# Mutations in an antibody Fv against a Lactarius akahatsu DRBM domain-containing protein

The target is a DRBM domain-containing protein from Lactarius akahatsu.

Target sequence: MSCPVDPVRDLNNYLQGHSRGNLTTLLSWETTQQGPPHQVMHYATAKFQGQGIGYGNGLSKGMAKAMATAEALQYLRQMYPN

Starting Fv, with heavy and light chains each numbered sequentially: VH: QVQLQESGPGLVAPSQSLSITCTVSGFSLMLAKVNWVRQPPGKGLEWLGMIDYFGSTDYNSALKSRLSISKDNSKSQVFLKMNSLHTDDTARYYCARMERQALDYWGQGTTVTVSS VL: DIVLTQSPASLSASVGETVTITCRASGNIKNILAWYQQKQGKSPQLLVYYASTLADGVPSRFSGSGSGTQYSLKINSLQPDDFGSYYCQHYDELWTFGGGTKLEIK

Predicted starting complex, target first:
């Protein structure tokens, strides 16, 4: 839980592996960045049906998206376990 | 559109229990985290607790022994229960939706007065 | 635990003025900070999230800024409708609110 290796790859594998392709069209990501040029912080929201189900932040857009994706995957695995 | 509306008892005696219902519309409780916040008259906002997508709860540690939050996804309702009321539990009680680590929609609130 | 300290506790200003309200965090909150407006007798309304992003429908005369432990809400060209209380808020694992700033229009 505390150390996911690659949440984006894990989510892609989850979506492919049990005919969950219809969930893919319901997912989207938003990102923002804040702060001075030398200390920019990135924020990401993973959305399902327009609703935020995962949030992340970090020193890169990729880090923020990965964190948001990890939380979203936890939600999807519990809601759609098969 | 997104709405939250609280319904509570109004006046309650000390030592009794408070029950408030938050009815939501325009979004699914399966896709949302909902928070309870209260505001005593003339004072600031105090977070009470939260219920997540799956029914897991977190509570303000100072109040945790007296609080219980639950929900019924099919009825679009979130419930707050507080036991062993004191007069300083008099406040306006709000439910609010979490989005982007903030509270983007609030109910209008319901006032609860704890008095003998 | 993070503590948010707002200043000033209260403030009077005239229509058309620009005011700034501050929120200081006891530790680095990484711009995870929201601002709320509460008009008298009403519920709070979200103004800003992630320190500087305006919520939908909020007039552009409101702006948020800051980083680390120091954050500000700026209101340009005060309107009569802006009086009320303002709260900052942080959430990462636990929710915390600032003590509020009451803005009175002269």
């Amino acid at each position: 839980m505390s150390c996911p290796v690659d949440p984006v790859r894990d989510l892609n594998n989850y979506l492919q592996g049990h005919s969950r392709g219809n969930l893919t069209t319901l997912l989207s990501w938003e990102t923002t960045q804040q702060g001075p040029p030398h200390q920019v912080m990135h924020y990401a929201t993973a959305k399902f049906q327009g609703q935020g189900i995962g949030y992340g932040n970090g020193l890169s857009k990729g880090m923020a998206k990965a964190m948001a994706t990890a939380e979203a995957l936890q939600y999807l695995r519990q809601m759609y376990p098969n | 559109q997104v709405q939250l509306q609280e319904s509570g008892p109004g006046l309650v005696a000390p030592s009794q229990s408070l029950s408030i219902t938050c009815t939501v519309s325009g979004f699914s409780l399966m896709l949302a985290k909902v928070n309870w916040v209260r505001q005593p008259p003339g004072k600031g906002l105090e977070w009470l607790g939260m219920i997540d997508y799956f029914g897991s709860t977190d509570y303000n540690s100072a109040l945790k022994s007296r609080l219980s939050i639950s929900k019924d996804n099919s009825k679009s309702q979130v419930f707050l229960k507080m036991n062993s009321l004191h007069t300083d539990d008099t406040a306006r009680y709000y439910c609010a939706r979490m989005e982007r680590q903030a509270l983007d929609y609030w109910g209008q609130g319901t006032t609860v007065t704890v008095s003998s | 635990d993070i503590v948010l300290t707002q200043s000033p506790a209260s403030l009077s200003a005239s229509v058309g003025e620009t005011v700034t309200i501050t929120c200081r965090a006891s530790g680095n909150i990484k711009n995870i900070l929201a601002w709320y407006q509460q008009k008298q007798g009403k519920s709070p309304q979200l103004l800003v999230y992630y320190a500087s992003t305006l919520a939908d429908g909020v007039p552009s005369r409101f702006s948020g800024s800051g980083s680390g432990t120091q954050y500000s809400l700026k209101i340009n060209s005060l309107q009569p409708d802006d009086f009320g209380s303002y709260y900052c808020q942080h959430y990462d694992e636990l929710w915390t609110f600032g003590g509020g700033t009451k803005l009175e229009i002269k």

All structures and binding effects are predicted by computation, and none is measured experimentally.

(1) Heavy Y53F underperforms the starting sequence in silico. In CDR-H2, heavy Y53 hydrogen-bonds to the backbone of target G52 and rests against target I53 and Y75. Phenylalanine keeps the ring but lacks the hydroxyl. Losing the hydrogen bond may be the cost in this background, although the mutant has no reliable modelled pose to confirm it. The starting sequence remains the parent sequence.

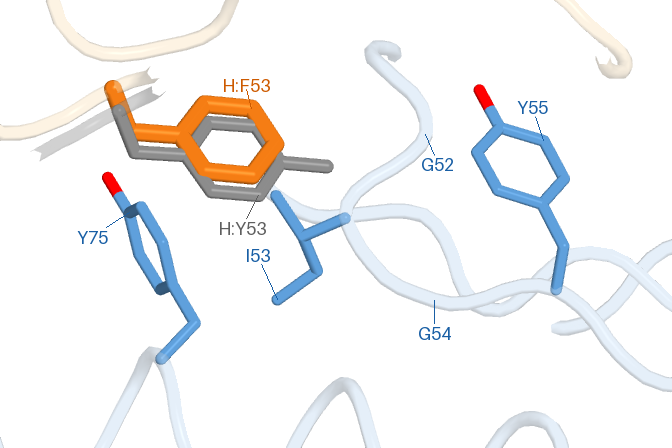
Heavy Y53F, with the old side chain in gray, the new one in orange, and target residues including G52, I53 and Y75 in blue. The close-ups each come from a single predicted structure, whose polar contacts are dashed; some don't hold up in repeat predictions, and the text doesn't count them.

(2) Heavy A32D underperforms the parent sequence by a wide margin. This CDR-H1 alanine only grazes target Q51, and the mutant cannot be placed on the target with confidence. A larger, charged side chain may be hard to accommodate here, but so slight a contact does not establish the cause.

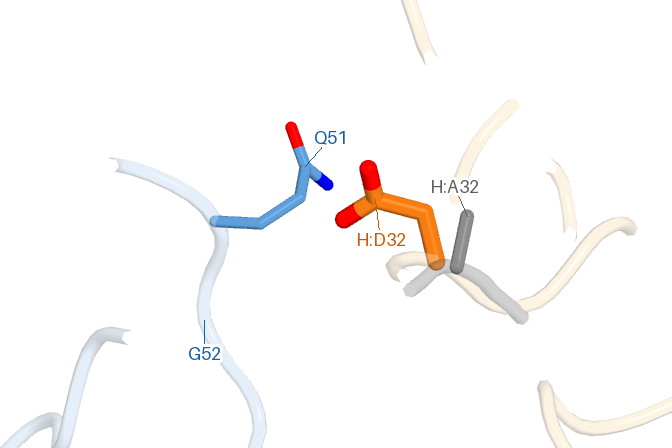
Heavy A32D, overlaid on the parent pose near target Q51 and G52.

(3) Heavy R97G with light K30E strongly underperforms. In the parent, heavy R97 of CDR-H3 hydrogen-bonds to target Q51, while light K30 of CDR-L1 lies against target M41 and forms a backbone hydrogen bond with target Y43. The mutant's binding mode is uncertain. Glycine could loosen its loop and glutamate reverses a charge, but their effects cannot be separated.

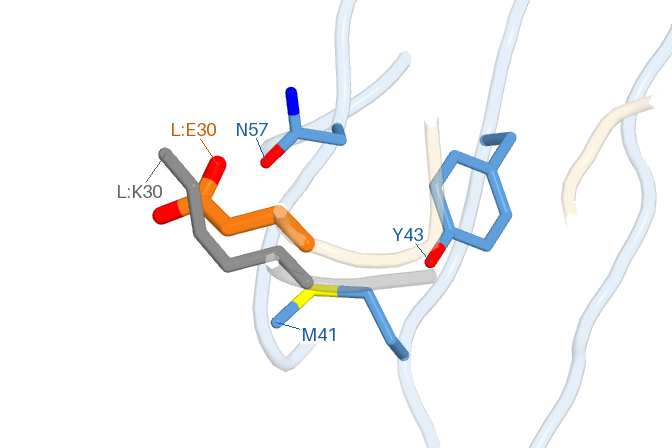
Light K30E, superimposed on the parent pose beside target M41, Y43 and N57.

(4) Light N31W performs about as well as the parent sequence and is not kept. The CDR-L1 asparagine contacts target Y43, whereas tryptophan spreads across target Q34, G35, P36, Q39, M41 and Y43. Light Y50 gains a backbone hydrogen bond with target Q34, and heavy R97 loses its bond to target Q51. Broader coverage here brings no net predicted benefit.

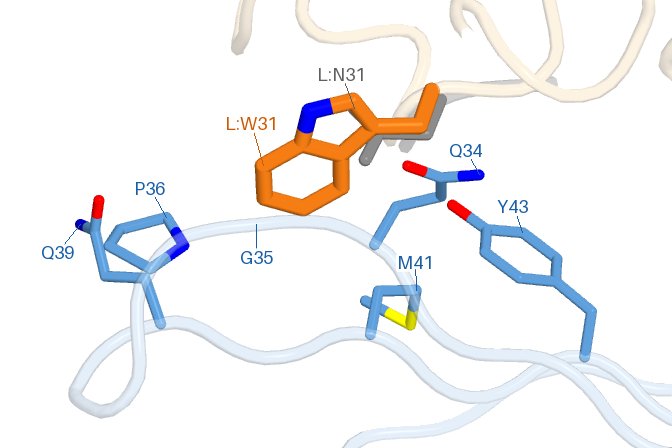
Light N31W with target Q34, P36, Q39, M41 and Y43.

(5) The mutant carrying heavy M30V and light Y50I underperforms markedly. Heavy M30 of CDR-H1 ordinarily meets target M79 and makes a backbone hydrogen bond with target Y75, and light Y50 of CDR-L2 sits against target Y43. The shorter, β-branched replacements may fail to reach these partners, but no dependable pose emerges, and either could be responsible.

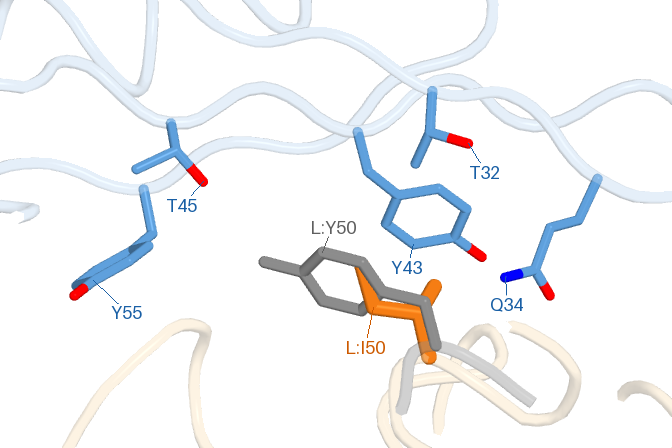
Light Y50I with target T32, Q34, Y43, T45 and Y55.

(6) Heavy Y53W together with heavy E99D underperforms in silico. Tryptophan puts a larger ring where tyrosine meets target G52, I53 and Y75. Aspartate shortens a CDR-H3 side chain that only brushes target T45, K47, Q51, G52 and Y55. Crowding and lost reach are both plausible, though the new contacts cannot be assigned reliably.

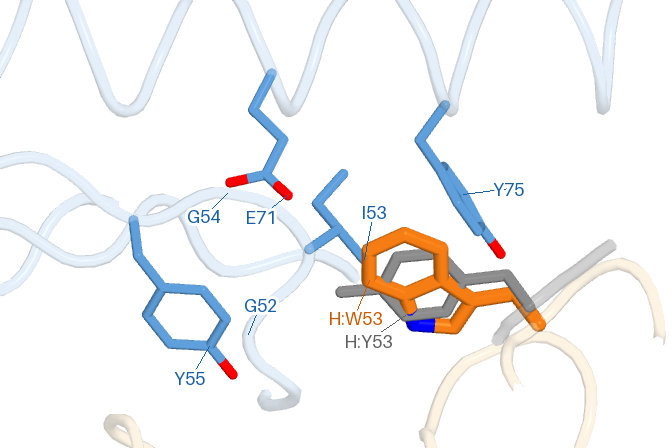
Heavy Y53W among target G52, I53, Y55, E71 and Y75.

(7) With heavy F54G and light Y50F, the Fv underperforms by a large margin. Heavy F54 of CDR-H2 covers the helical target residues Y75, Q78 and M79, and glycine has no side chain to do so. The light mutation removes a hydroxyl from the ring next to target Y43. The modelled complex is too uncertain to show which loss matters.

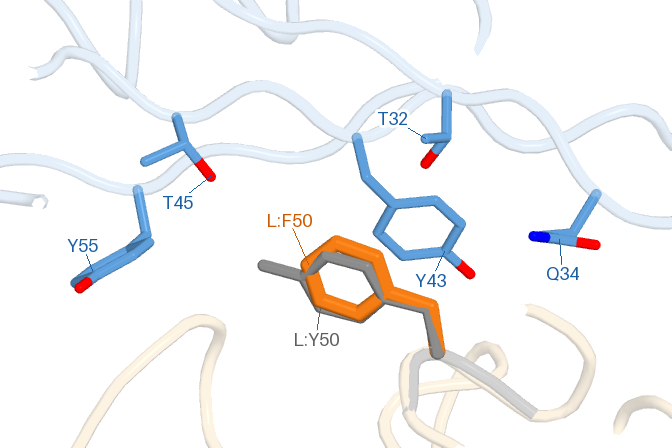
Light Y50F, placed on the parent pose near target T32, Y43, T45 and Y55.

(8) Heavy R97Y plus light I32T greatly underperforms the parent sequence. A neutral ring replaces the arginine that hydrogen-bonds to target Q51, and a smaller, polar residue replaces a CDR-L1 isoleucine in marginal contact with target Y43 and N57. No trustworthy pose results. As in mutant 3, a second mutation prevents attributing the decline to heavy position 97.

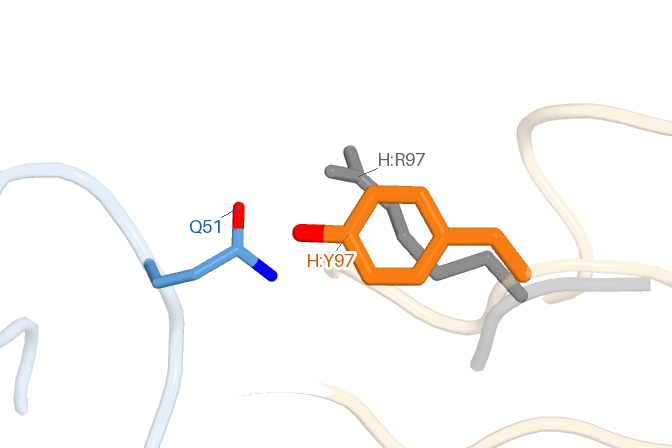
Heavy R97Y, overlaid on the parent pose next to target Q51.

(9) Light Y50F alone strongly underperforms, so the outcome of mutant 7 need not reflect the loss of heavy F54. The parent tyrosine leans on target Y43, as phenylalanine in principle could, yet the mutant has no well-defined placement. The contacts do not explain why the hydroxyl matters in this background.

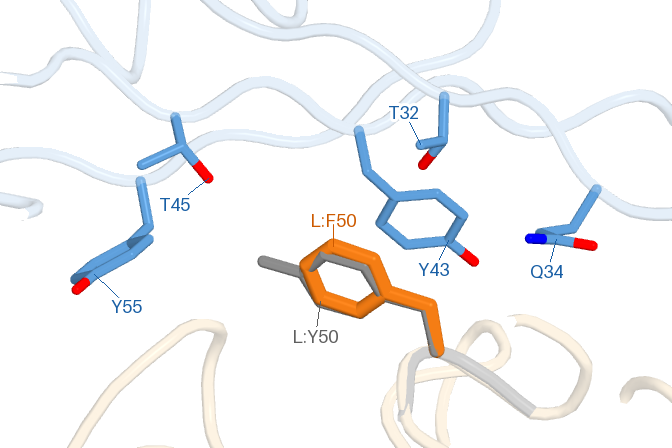
Light Y50F, superimposed on the parent pose with target T32, Q34, Y43, T45 and Y55.

(10) Heavy Y53L with heavy R100T roughly matches the parent sequence and is not carried forward. Leucine still contacts target I53 and Y75, without the hydrogen bond to target G52. In CDR-H3, threonine gives up a salt bridge with target E30 and most of the contact with target Y55, but also removes a positive charge near target K47, which may compensate. Elsewhere, heavy S28 gains a backbone hydrogen bond with target Q51, and heavy L31 and K33 reach target M79 and Y75, respectively. Heavy M30 and R97 lose their hydrogen bonds, and light N31 leaves target Y43. The gains and losses appear to balance.

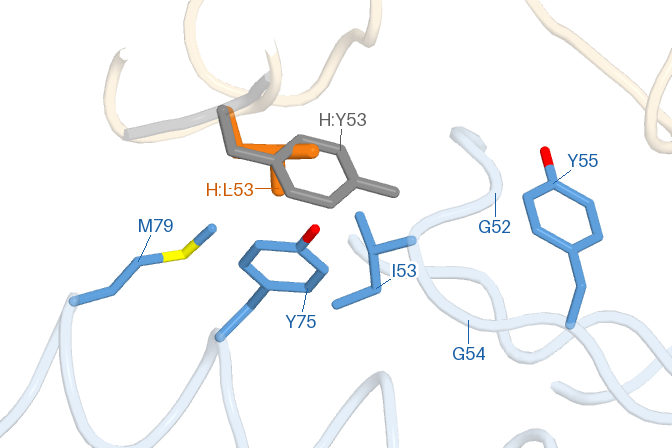
Heavy Y53L with target G52, I53, Y75 and M79.

(11) Heavy Y53N combined with heavy Q101N underperforms severely. Asparagine offers target I53 and Y75 a small polar group in place of a ring, while the CDR-H3 glutamine has only a glancing contact with target Y55 to lose. Reduced hydrophobic packing at heavy position 53 is a reasonable inference, but the pose is unresolved and neither mutation is isolated.

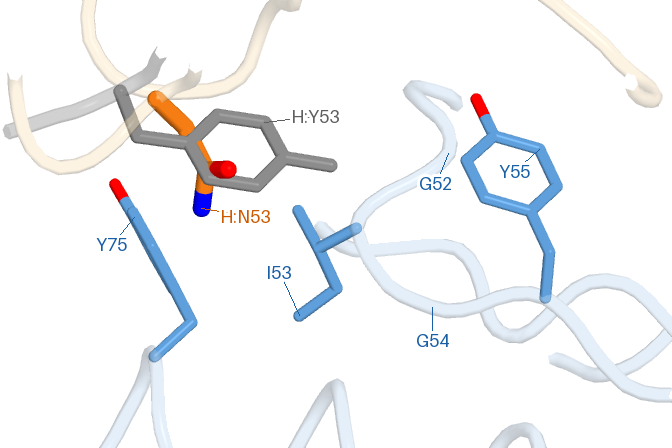
Heavy Y53N near target G52, I53, Y55 and Y75.

(12) Heavy Y53F with light I32P outperforms in silico and becomes the parent sequence. Phenylalanine stays against target I53 and Y75 without bonding to target G52, and proline settles onto target Y43, which isoleucine hardly reaches. Light Y50 gains a hydrogen bond to target T45 and contact with target Y55, and heavy S28 gains a backbone hydrogen bond with target Q51. Heavy R97 loses its bond to target Q51, while target Y43 loses its backbone hydrogen bond with light K30 and its contact with light N31. Comparison with mutant 1 credits light I32P for the gain when heavy F53 is present, perhaps because proline stiffens CDR-L1 in a shape that suits the target's strands.

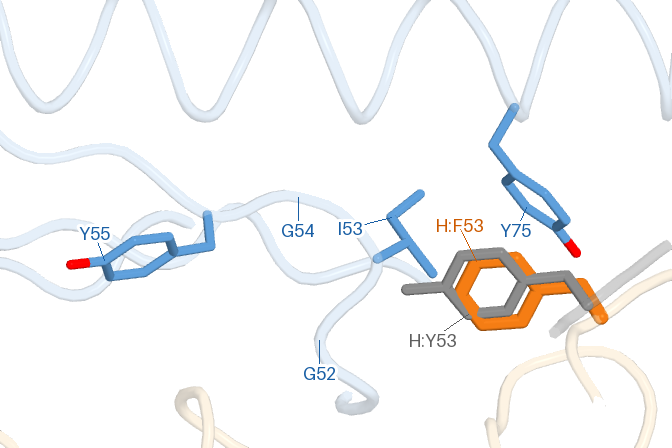
Heavy Y53F with target G52, I53, Y55 and Y75.

(13) Light E93K outperforms the new parent sequence and is retained. Neither residue at this CDR-L3 position holds a persistent contact with the target. Elsewhere, light N31 gains a hydrogen bond to target Y55, and light Y50 gains one to target E30 while losing its contact with target Y55. The charge reversal presumably acts indirectly, through electrostatics or loop positioning.

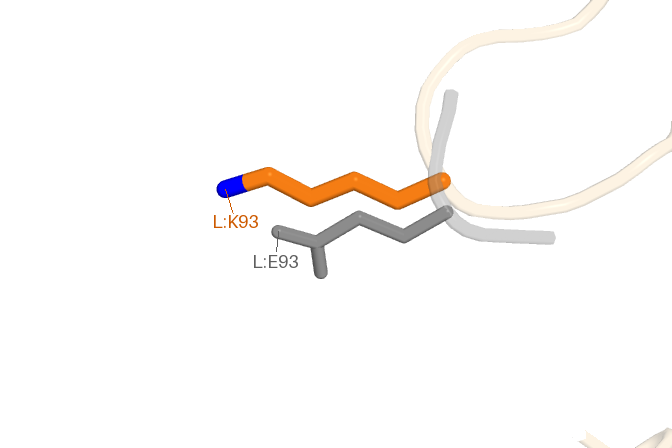
Light E93K, with no target residue near enough to be drawn.

(14) Heavy L31E underperforms by a wide margin. The parent's CDR-H1 leucine nestles against target F48, Q49 and Q51 and makes a backbone hydrogen bond with the last of these. Burying a carboxylate beside target F48 would probably cost both hydration and hydrophobic contact, although the mutant yields no reliable structure in which to check this.

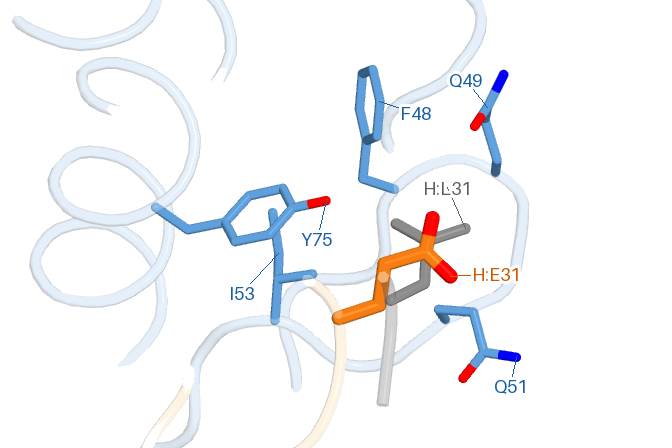
Heavy L31E with target F48, Q49, Q51, I53 and Y75.

(15) Light Y50F with light S52T outperforms the parent sequence, and both mutations are carried forward. Phenylalanine gives up hydrogen bonds to target E30 and T45, stays against target T32 and Y43, and adds contact with target Y55. Also in CDR-L2, threonine, with its extra methyl group, presses against target Q34, which serine only skims. Heavy L31 loses its backbone hydrogen bond with target Q51. The contrast with mutant 9 suggests that light Y50F depends on context, which could mean light S52T, the mutations already retained, or both.

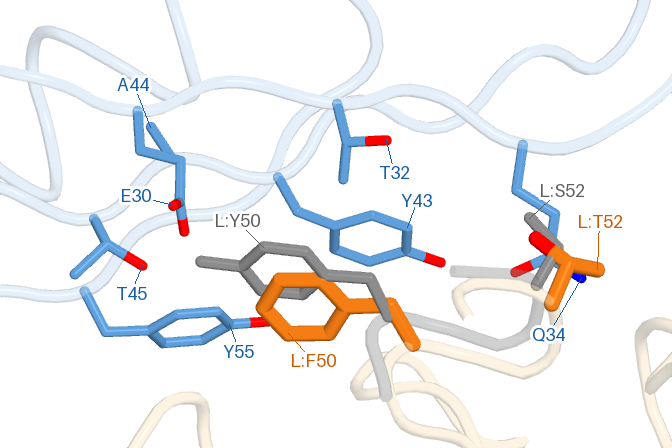
Light Y50F and S52T with target E30, T32, Q34, Y43, T45 and Y55.

(16) Light K30R with light F50Q strongly underperforms in silico, leaving the parent sequence unchanged. Light K30 now has only faint contact with target Y43 and N57, and arginine preserves its charge. Glutamine removes the ring lying against target T32, Y43 and Y55. That loss seems the likelier cause, but the mutations are not separated and the mutant's placement is uncertain.

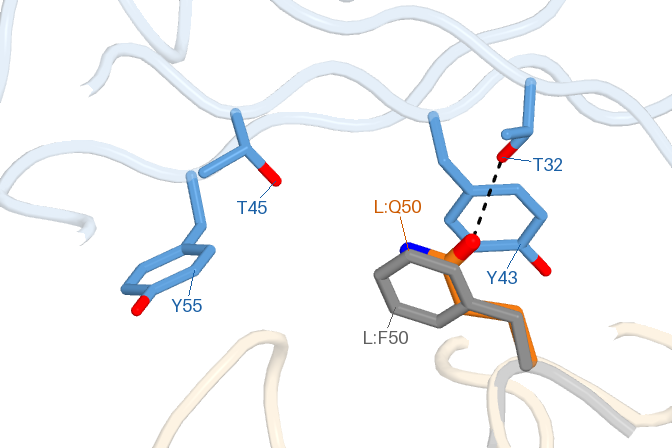
Light F50Q beside target T32, Y43, T45 and Y55.

Mutant 15 is the best design overall. It carries heavy Y53F and light I32P, Y50F, S52T and E93K, outperforms the starting Fv in silico by a large margin, and has a confidently predicted interface.

Final sequence: VH: QVQLQESGPGLVAPSQSLSITCTVSGFSLMLAKVNWVRQPPGKGLEWLGMIDFFGSTDYNSALKSRLSISKDNSKSQVFLKMNSLHTDDTARYYCARMERQALDYWGQGTTVTVSS VL: DIVLTQSPASLSASVGETVTITCRASGNIKNPLAWYQQKQGKSPQLLVYFATTLADGVPSRFSGSGSGTQYSLKINSLQPDDFGSYYCQHYDKLWTFGGGTKLEIK

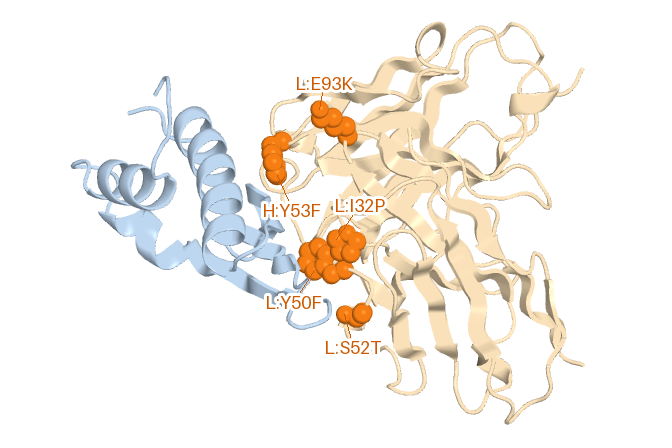
The whole final complex, with the target in pale blue, the Fv in pale orange and the side chains that differ from the start as orange spheres.

The predictions favor a binder that covers two target patches with nonpolar side chains. On the first, heavy M30 and F54 meet the helix bearing target Y75, Q78 and M79, heavy F53 spans target I53 and Y75, and heavy L31 lies against target F48, Q49 and Q51. Heavy position 53 appears to suit tyrosine or, with suitable accompanying mutations, phenylalanine or leucine. On the second patch, formed by the target's strands, the predictions favor proline at light 32 against target Y43, an aromatic ring at light 50 against target T32, Y43 and Y55, and, alongside light F50, threonine at light 52 against target Q34.

Polar contacts complete the modelled interface. Heavy R97 hydrogen-bonds to target Q51, heavy E99 to the backbone of target G52, and light N31 to target Y55 and N57. Heavy R100 forms a salt bridge with target E30, despite lying close to target K47. Lysine is favored over glutamate at light 93 even without a steady contact.

The predictions disfavor acidic residues at heavy 31 and 32. Less certainly, because each comes with another mutation, they also disfavor tryptophan or asparagine at heavy 53, isoleucine or glutamine at light 50, and replacement of heavy R97. Removing the hydroxyl from heavy Y53 or light Y50 is unfavorable as a lone change to the starting Fv, and is favored only in combination with other mutations.